The target is an aminoalkylphosphonate N-acetyltransferase from Eubacteriales. The site on it is a helix and the loop that follows, together with a few neighbouring residues, and the binder is a 115-residue nanobody.

Target sequence: MKIRKAGPEDVESAYELICSLEESYPPHDAFRQIYLNNLKNPGILYLMCERQGRAAAFGSLHIQLLLHHCGAAAEIQELVVQPDLRGNGIGAALFSALKEEALRRGCVLLEVCCNRKRERAHRFYESCGMRRSHFKFTMNL

Starting nanobody: QLQLVESGGGLVQAGGSMRLSCAASRNIRIAVAGWHRQAPGKQRELVAKIGLYGTKYADSVKGRFTISRDNTKNTVYLQMNSLKVEDTAVYYCAAGFIGESKGYWGQGTQVTVSS

The predicted pose of the binder on its target:
């Protein structure tokens, strides 16, 4: 099992992994454009986990300087494991790699937003040492 | 105008087999594709999905159904074996295509399994 920075060649693997979460088929052209632009952003880290030369998981970290923290906060925006590979410690390893990068960059906080319905994901993040402390409010525009 | 066209549905006896096909209306590369079904009075559910690195199956169809694709024909298949009355539903194909600005859904094909 190998965890590495994702590159431009990983865009289709990332798309497949993200699509595996639910019944969605998001716009491929917009996904690809955003993915490639984000690879150029020094505040964004994409990690790919490989198993036997195949994409097994994808994770992302977005870092922002926030006034109310007087410092950098890191947010996990994606953490996805191939459905047939879940339960093998891949998610925990990828989380640890993202956390270590946040620490190395001097972030004072690590965050993730998780859909209320995803109870297995809630237990996963709590097992990783995270605390449920905030509500997320949304409005469609 | 890109469309997904399903074929192969119909009536089959329990224990039988059926193959569904879903073809793109023009030459275009599939990034991810899947089959979904909706039984009367139920929510639509994923049956099977296929991408670059693997497949995903609903628990209720594992070992009986196989999703595959033919990239030269831009076509996705669902081979359904050991069919049960519970498999009766409208089956929809869906796909994300490389370079496209939306996901696509077919109109659906009825599969009816009689006892």
């Amino acid at each position: 099992m190998k965890i590495r920075k994702a590159g431009p060649e990983d865009v289709e693997s990332a798309y497949e992994l993200i699509c595996s979460l639910e019944e969605s088929y998001p716009p491929h052209d917009a996904f690809r454009q955003i993915y490639l632009n984000n690879l150029k952003n020094p505040g964004i880290l994409y990690l790919m986990c490989e198993r036997q030369g195949r994409a097994a998981a994808f994770g992302s970290l977005h870092i922002q300087l926030l006034l109310h923290h007087c410092g950098a906060a890191a947010e996990i925006q994606e953490l996805v494991v191939q459905p047939d590979l879940r339960g093998n410690g891949i998610g925990a390893a990828l989380f640890s790699a993202l956390k270590e990068e946040a620490l190395r960059r001097g972030c004072v906080l690590l965050e993730v937003c998780c859909n209320r319905k995803r109870e297995r994901a809630h237990r996963f993040y709590e097992s990783c040492g995270m605390r449920r402390s905030h509500f997320k409010f949304t409005m469609n525009l | 105008q890109l469309q997904l066209v399903e074929s192969g549905g119909g009536l089959v006896q329990a224990g039988g087999s059926m193959r569904l096909s879903c073809a793109a209306s023009r030459n275009i590369r599939i990034a991810v594709a899947g089959w979904h079904r909706q039984a009367p009075g139920k929510q639509r559910e994923l049956v099977a999905k296929i991408g670059l690195y693997g497949t995903k199956y609903a628990d209720s169809v594992k070992g009986r159904f196989t999703i595959s694709r033919d990239n030269t024909k831009n076509t996705v298949y669902l081979q359904m074996n050991s069919l049960k009355v519970e498999d009766t539903a409208v089956y929809y194909c869906a796909a994300g295509f490389i370079g496209e600005s939306k996901g696509y859904w077919g109109q659906g094909t009825q599969v009816t399994v009689s006892s």

Numbering runs sequentially along each chain and follows no antibody scheme. At the start, the nanobody's CDR1 and CDR2 loops lie against the target helix around Tyr15 and Glu16, while CDR3 reaches target His28 and Asp29. Framework and CDR residues meet the loop in between, which carries Glu23 and Tyr25. Every structure and outcome here is a computed prediction, plausible but untested in the lab.

Q: How would Glu100 to His, in CDR3, change the interaction with the target?

A: It likely wouldn't change it much. Glu100 makes backbone-to-backbone hydrogen bonds with target His28 and Asp29, whereas histidine rests against target Pro27. Elsewhere, binder Arg44 gains a salt bridge to target Glu23 but nears the like charge of target Lys117, and CDR1 loses its packing on target Tyr15. The gains and losses may simply cancel. The starting design stays.

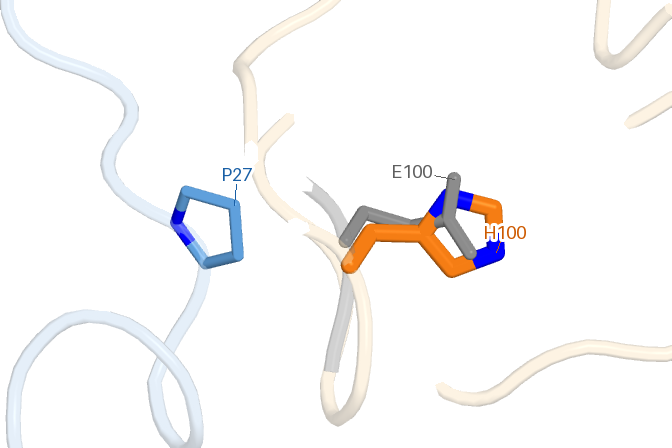
Binder Glu100 to His near target Pro27, with the old side chain in gray overlaid on the new pose, the new side chain in orange and the target in blue. These views use one predicted model apiece and draw its polar contacts as dashes; a bond that most other predictions lack is treated as absent in the text.

Q: Can I order Tyr53 to Leu, in CDR2, without worrying about losing binding?

A: Yes, predicted binding improves greatly. Tyrosine hydrogen-bonds to target Ser13 and lies against Ser13 and Glu16. Leucine gives up that side-chain bond but stays on Glu16 and reaches target Leu17 and Ala55. Those nonpolar neighbours probably suit a compact aliphatic side chain, enough to outweigh the hydrogen bonds that binder Lys49 and Gly54 also lose. This variant becomes the best design so far.

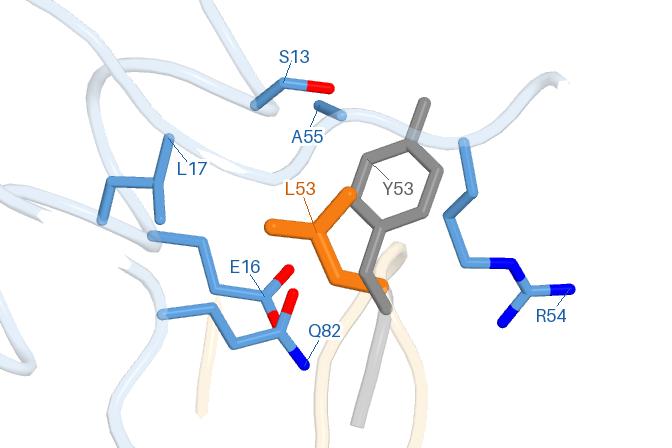
Binder Tyr53 to Leu among target Ser13, Glu16, Leu17 and Ala55.

Q: Quick question: does Gly99 to Pro, in CDR3, make the nanobody bind better?

A: No, it is predicted to bind far worse. The backbone of Gly99 hydrogen-bonds to target His28, and with proline the nanobody has no reliable placement on the target. Proline restricts backbone angles and lacks an amide hydrogen, either of which could upset this loop. Gly99 stays.

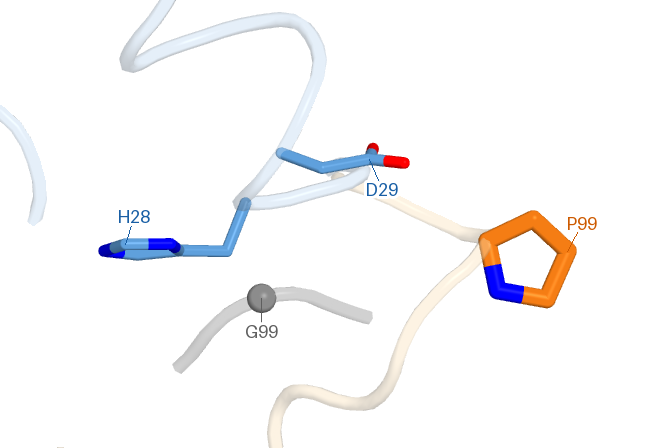
Binder Gly99 to Pro, overlaid on the earlier pose beside target His28 and Asp29.

Q: How would Ala94 to Ile, at the base of CDR3, affect the interaction?

A: It is expected to weaken it severely. Alanine's methyl group sits against target Tyr25, a ring also contacted by binder Val32, His36, Lys49 and Trp105. The variant gives no trustworthy complex to inspect, but a branched side chain may be too bulky for such close quarters. The mutation is dropped.

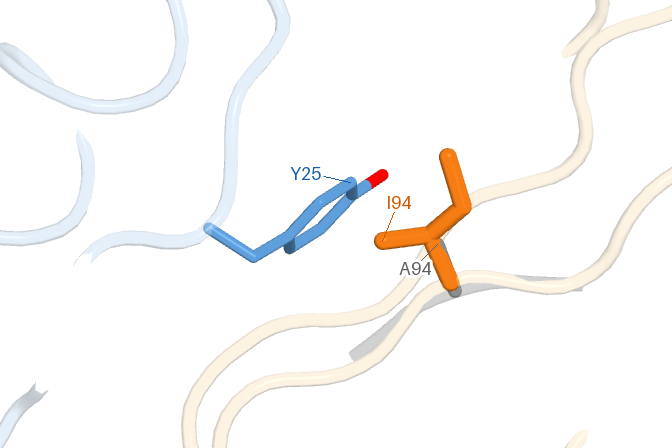
Binder Ala94 to Ile, overlaid on the earlier pose beside target Tyr25.

Q: Is Gly54 to Phe, in CDR2, safe to order?

A: Yes, modelled binding improves. Glycine only grazes target Glu16, while the phenylalanine ring lies across target Glu16, Ser20, Gln82 and Pro83. Binder His36 and Lys49 also gain contacts, though Leu53 slips off target Leu17. The ring probably helps by covering surface that glycine leaves bare. Phe54 joins Leu53 in the best design so far.

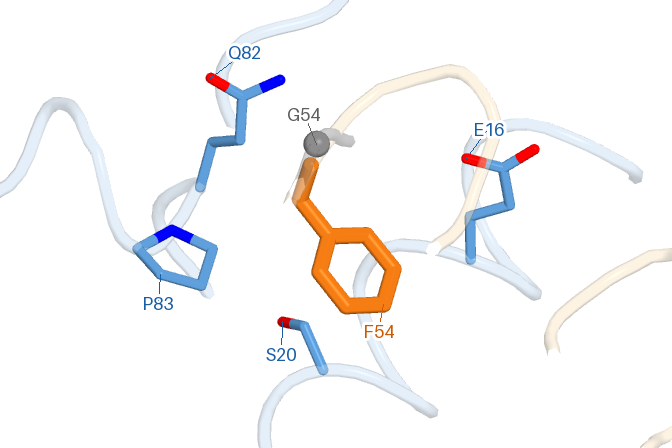
Binder Gly54 to Phe, shown in the new pose with target Glu16, Ser20, Gln82 and Pro83.

Q: Does Phe54 to Leu, at that same position, improve binding?

A: No, predicted binding falls sharply. Leucine still touches target Glu16 and Gln82, and its backbone hydrogen-bonds to Glu16, but it no longer reaches Ser20 or Pro83. Next door, binder Leu53 regains target Leu17 while losing its contact with Ser13 and its backbone bond to Gln82. Hydrophobicity alone seems insufficient here, and the breadth of the ring may be what counts. Phe54 is kept.

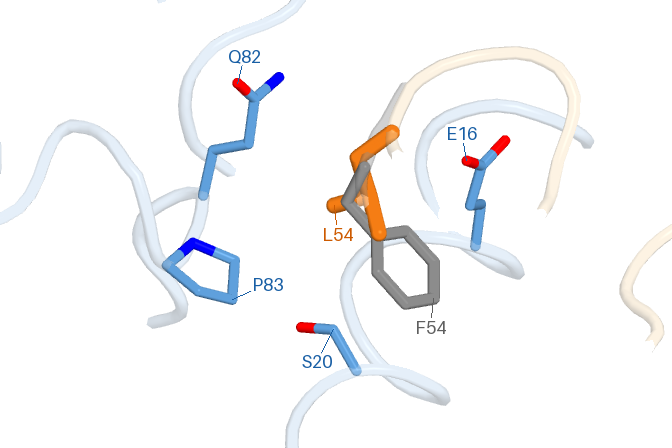
Binder Phe54 to Leu beside target Glu16, Ser20, Gln82 and Pro83.

Q: What would Lys102 to Val, in CDR3, do to the interaction?

A: It would weaken it greatly, according to the prediction. Lysine and valine both merely brush target Tyr25 and Pro27, and the only other change is that binder Leu52 settles against target Glu16. The contacts don't explain this loss. Lys102 stays.

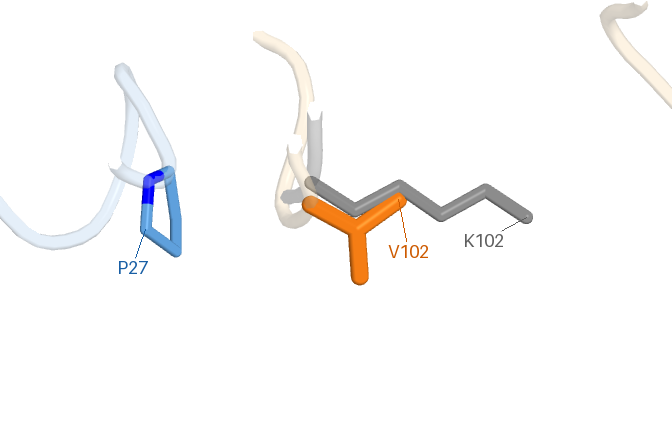
Binder Lys102 to Val near target Pro27.

Q: Can I order Ala94 to Phe and count on keeping binding?

A: No, binding is expected to drop a long way. Alanine fits against target Tyr25, whereas the phenylalanine variant finds no convincing pose. Two aromatic rings can stack favorably, but they need room, and the result with isoleucine also suggests there is little to spare. Ala94 remains.

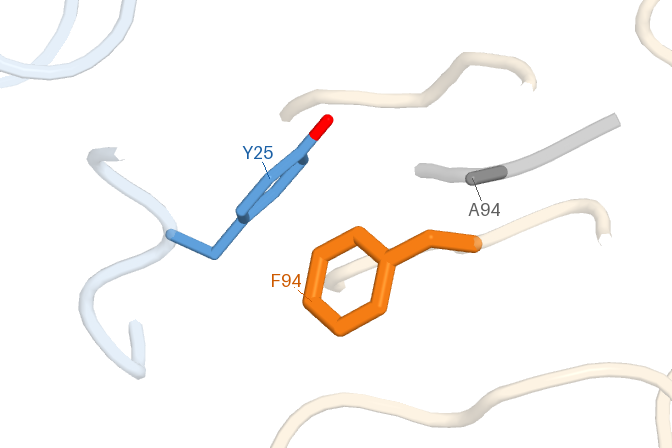
Binder Ala94 to Phe beside target Tyr25.

Q: Quick question: does Ala94 to Arg make for a better binder?

A: No, it binds far worse in the model. Arginine keeps contact with target Tyr25 and adds a salt bridge to target Glu23. Although a few other contacts appear, binder Gly34 loses its backbone hydrogen bond to Tyr25, binder His36 comes off Glu23, and binder Val32 comes off target Glu16. With aliphatic, aromatic and charged replacements all faring badly, size is the likeliest problem. Alanine stays.

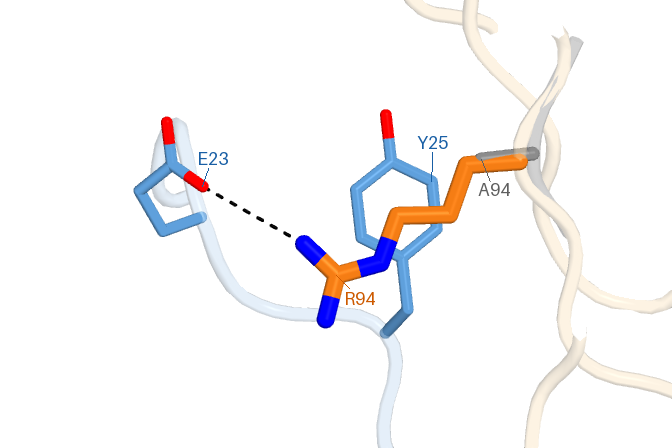
Binder Ala94 to Arg, shown in the new pose with target Glu23 and Tyr25.

Q: How would Gly34 to Arg in CDR1, together with Phe54 to Leu in CDR2, change the interaction?

A: The pair is predicted to weaken it drastically. In the best design so far, the Gly34 backbone hydrogen-bonds to target Tyr25, and Phe54 covers the patch around target Ser20 and Pro83. The variant cannot be placed with any confidence. Arginine may crowd Tyr25, but Phe54 to Leu is already very costly alone, so arginine's share is unknown. Neither mutation is kept.

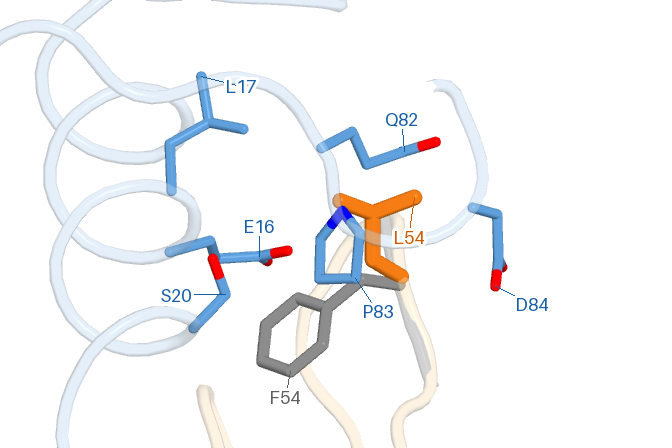
Binder Phe54 to Leu in the double variant, overlaid on the earlier pose near target Glu16, Ser20, Gln82 and Pro83.

Q: Can I order Ile98 to Asn, in CDR3, without risking binding?

A: No, predicted binding drops steeply. Isoleucine leans on target His28, and with asparagine no dependable complex emerges. A polar amide is probably a poor substitute for a hydrocarbon surface against that ring. Ile98 stays.

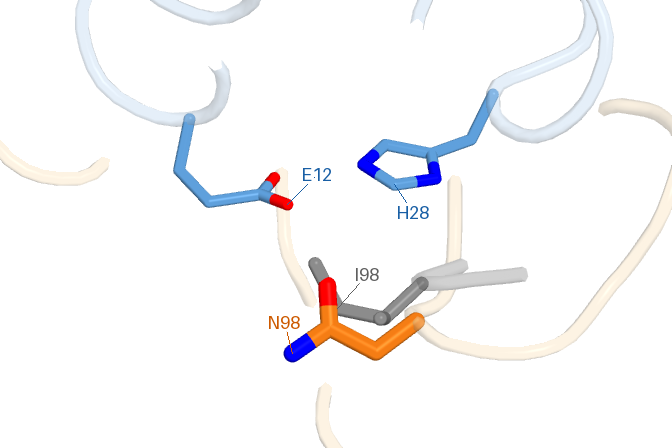
Binder Ile98 to Asn, overlaid on the earlier pose with target Glu12 and His28.

Q: Does Ile98 to Tyr make the nanobody bind better?

A: No, it is predicted to bind worse, though the loss is smaller than with asparagine. Tyrosine keeps the contact with target His28 and extends to target Glu12, while binder Leu52 gains packing on target Glu16. These added contacts don't account for the decline, although isoleucine's shape may simply fit better. The best design so far is unchanged.

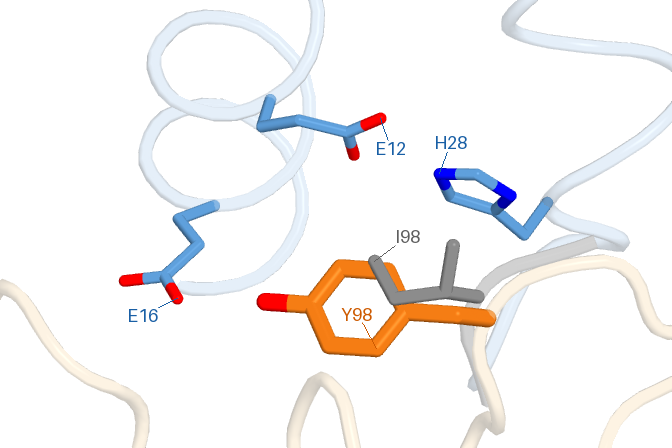
Binder Ile98 to Tyr with target Glu12, Glu16 and His28.

Q: What would Leu52 to His in CDR2, plus Gly99 to Ser in CDR3, do to the interaction?

A: Predicted binding stays about the same. Histidine retains leucine's backbone hydrogen bonds to target Glu16 and Arg54, and adds a side-chain hydrogen bond and packing with Glu16. Serine preserves glycine's backbone bond to target His28. The pair may be tolerated because those backbone bonds survive, though opposing effects could also cancel. Neither is carried forward.

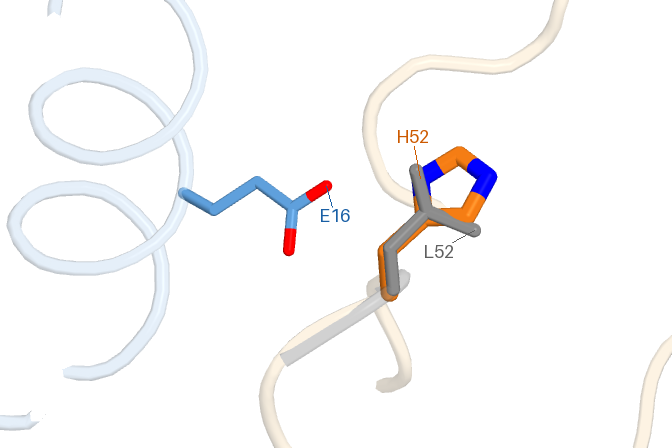
Binder Leu52 to His beside target Glu16.

Q: Is it safe to order Val32 to Leu, in CDR1?

A: No, modelled binding is far weaker. Valine nestles among target Tyr15, Glu16, Cys19 and Tyr25. Leucine keeps the others but loses Glu16, and binder Lys49 stops packing against Cys19. The longer side chain may push apart a closely fitted patch, so even a conservative mutation can be expensive. Val32 stays.

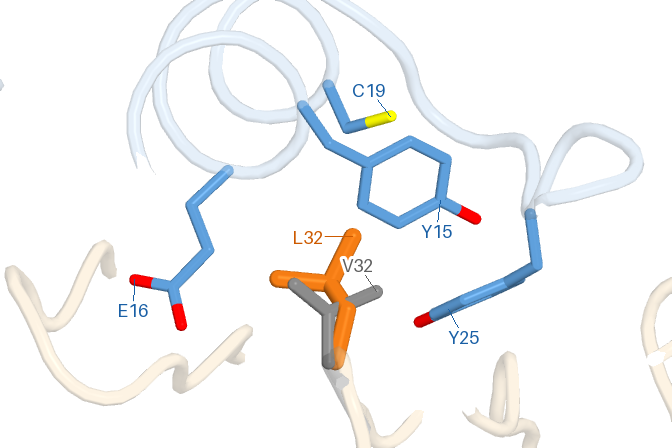
Binder Val32 to Leu among target Tyr15, Glu16, Cys19 and Tyr25.

Q: Quick question: do Leu53 to Ile in CDR2 and Gly96 to Ala in CDR3 together improve binding?

A: Yes, predicted binding goes up. Isoleucine trades leucine's contact with target Ala55 for one with Leu17, keeping the packing on target Ser13 and Glu16 and the backbone bonds to Glu16 and Gln82. Gly96 hardly reaches target Tyr15 and Tyr25, while alanine's methyl group rests against both. Either mutation or both could supply the gain, and both are kept.

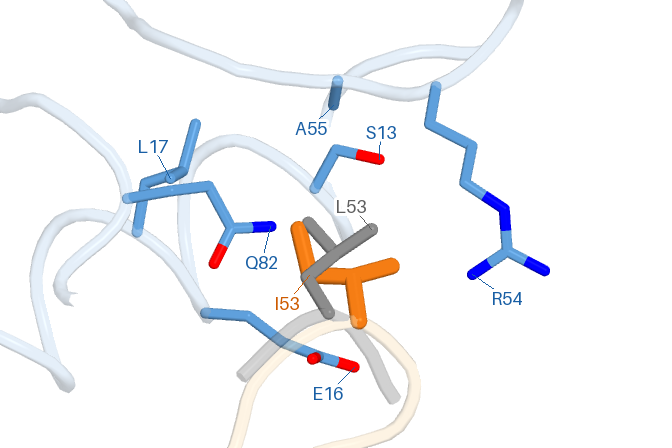
Binder Leu53 to Ile among target Ser13, Glu16, Leu17, Ala55 and Gln82.

That variant is the best overall. It differs from the start by Tyr53 to Ile, Gly54 to Phe and Gly96 to Ala, and it is predicted to bind far better, with a confidently modelled interface.

Final nanobody: QLQLVESGGGLVQAGGSMRLSCAASRNIRIAVAGWHRQAPGKQRELVAKIGLIFTKYADSVKGRFTISRDNTKNTVYLQMNSLKVEDTAVYYCAAAFIGESKGYWGQGTQVTVSS

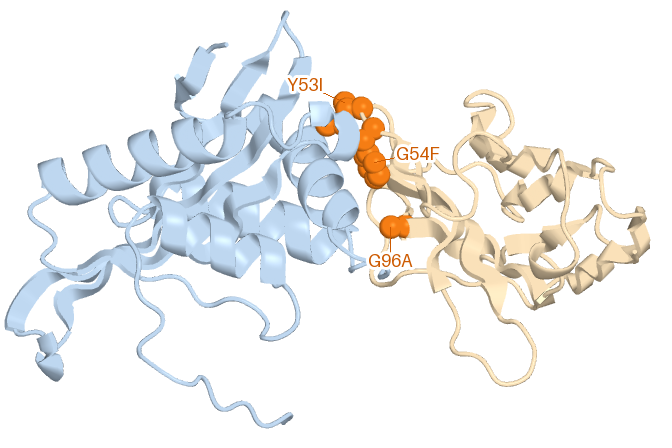
The whole final complex, with the target in pale blue, the binder in pale orange and the side chains that differ from the start as orange spheres.

The predictions favor a binder that fits closely around target Tyr25. Binder Val32, His36, Lys49, Ala94, Ala96 and Trp105 surround it, and the backbones of Gly34 and Gly103 hydrogen-bond to it. Small side chains suit the tight spots: valine at binder position 32, alanine at 94 and possibly alanine at 96. Along the target helix, the preference is for a branched aliphatic residue at binder position 53 and a broad aromatic ring at 54, reaching from target Glu16 to Pro83. Near target His28, it is for isoleucine at binder position 98 and a loop that keeps its backbone hydrogen bonds.

The same predictions argue against adding bulk at binder positions 32 or 94, shrinking Phe54, putting asparagine or tyrosine at 98, or placing proline at 99. They also favor lysine over valine at 102, for reasons that remain unclear. At this site, a well-fitted side chain appears to count for more than an extra hydrogen bond or salt bridge.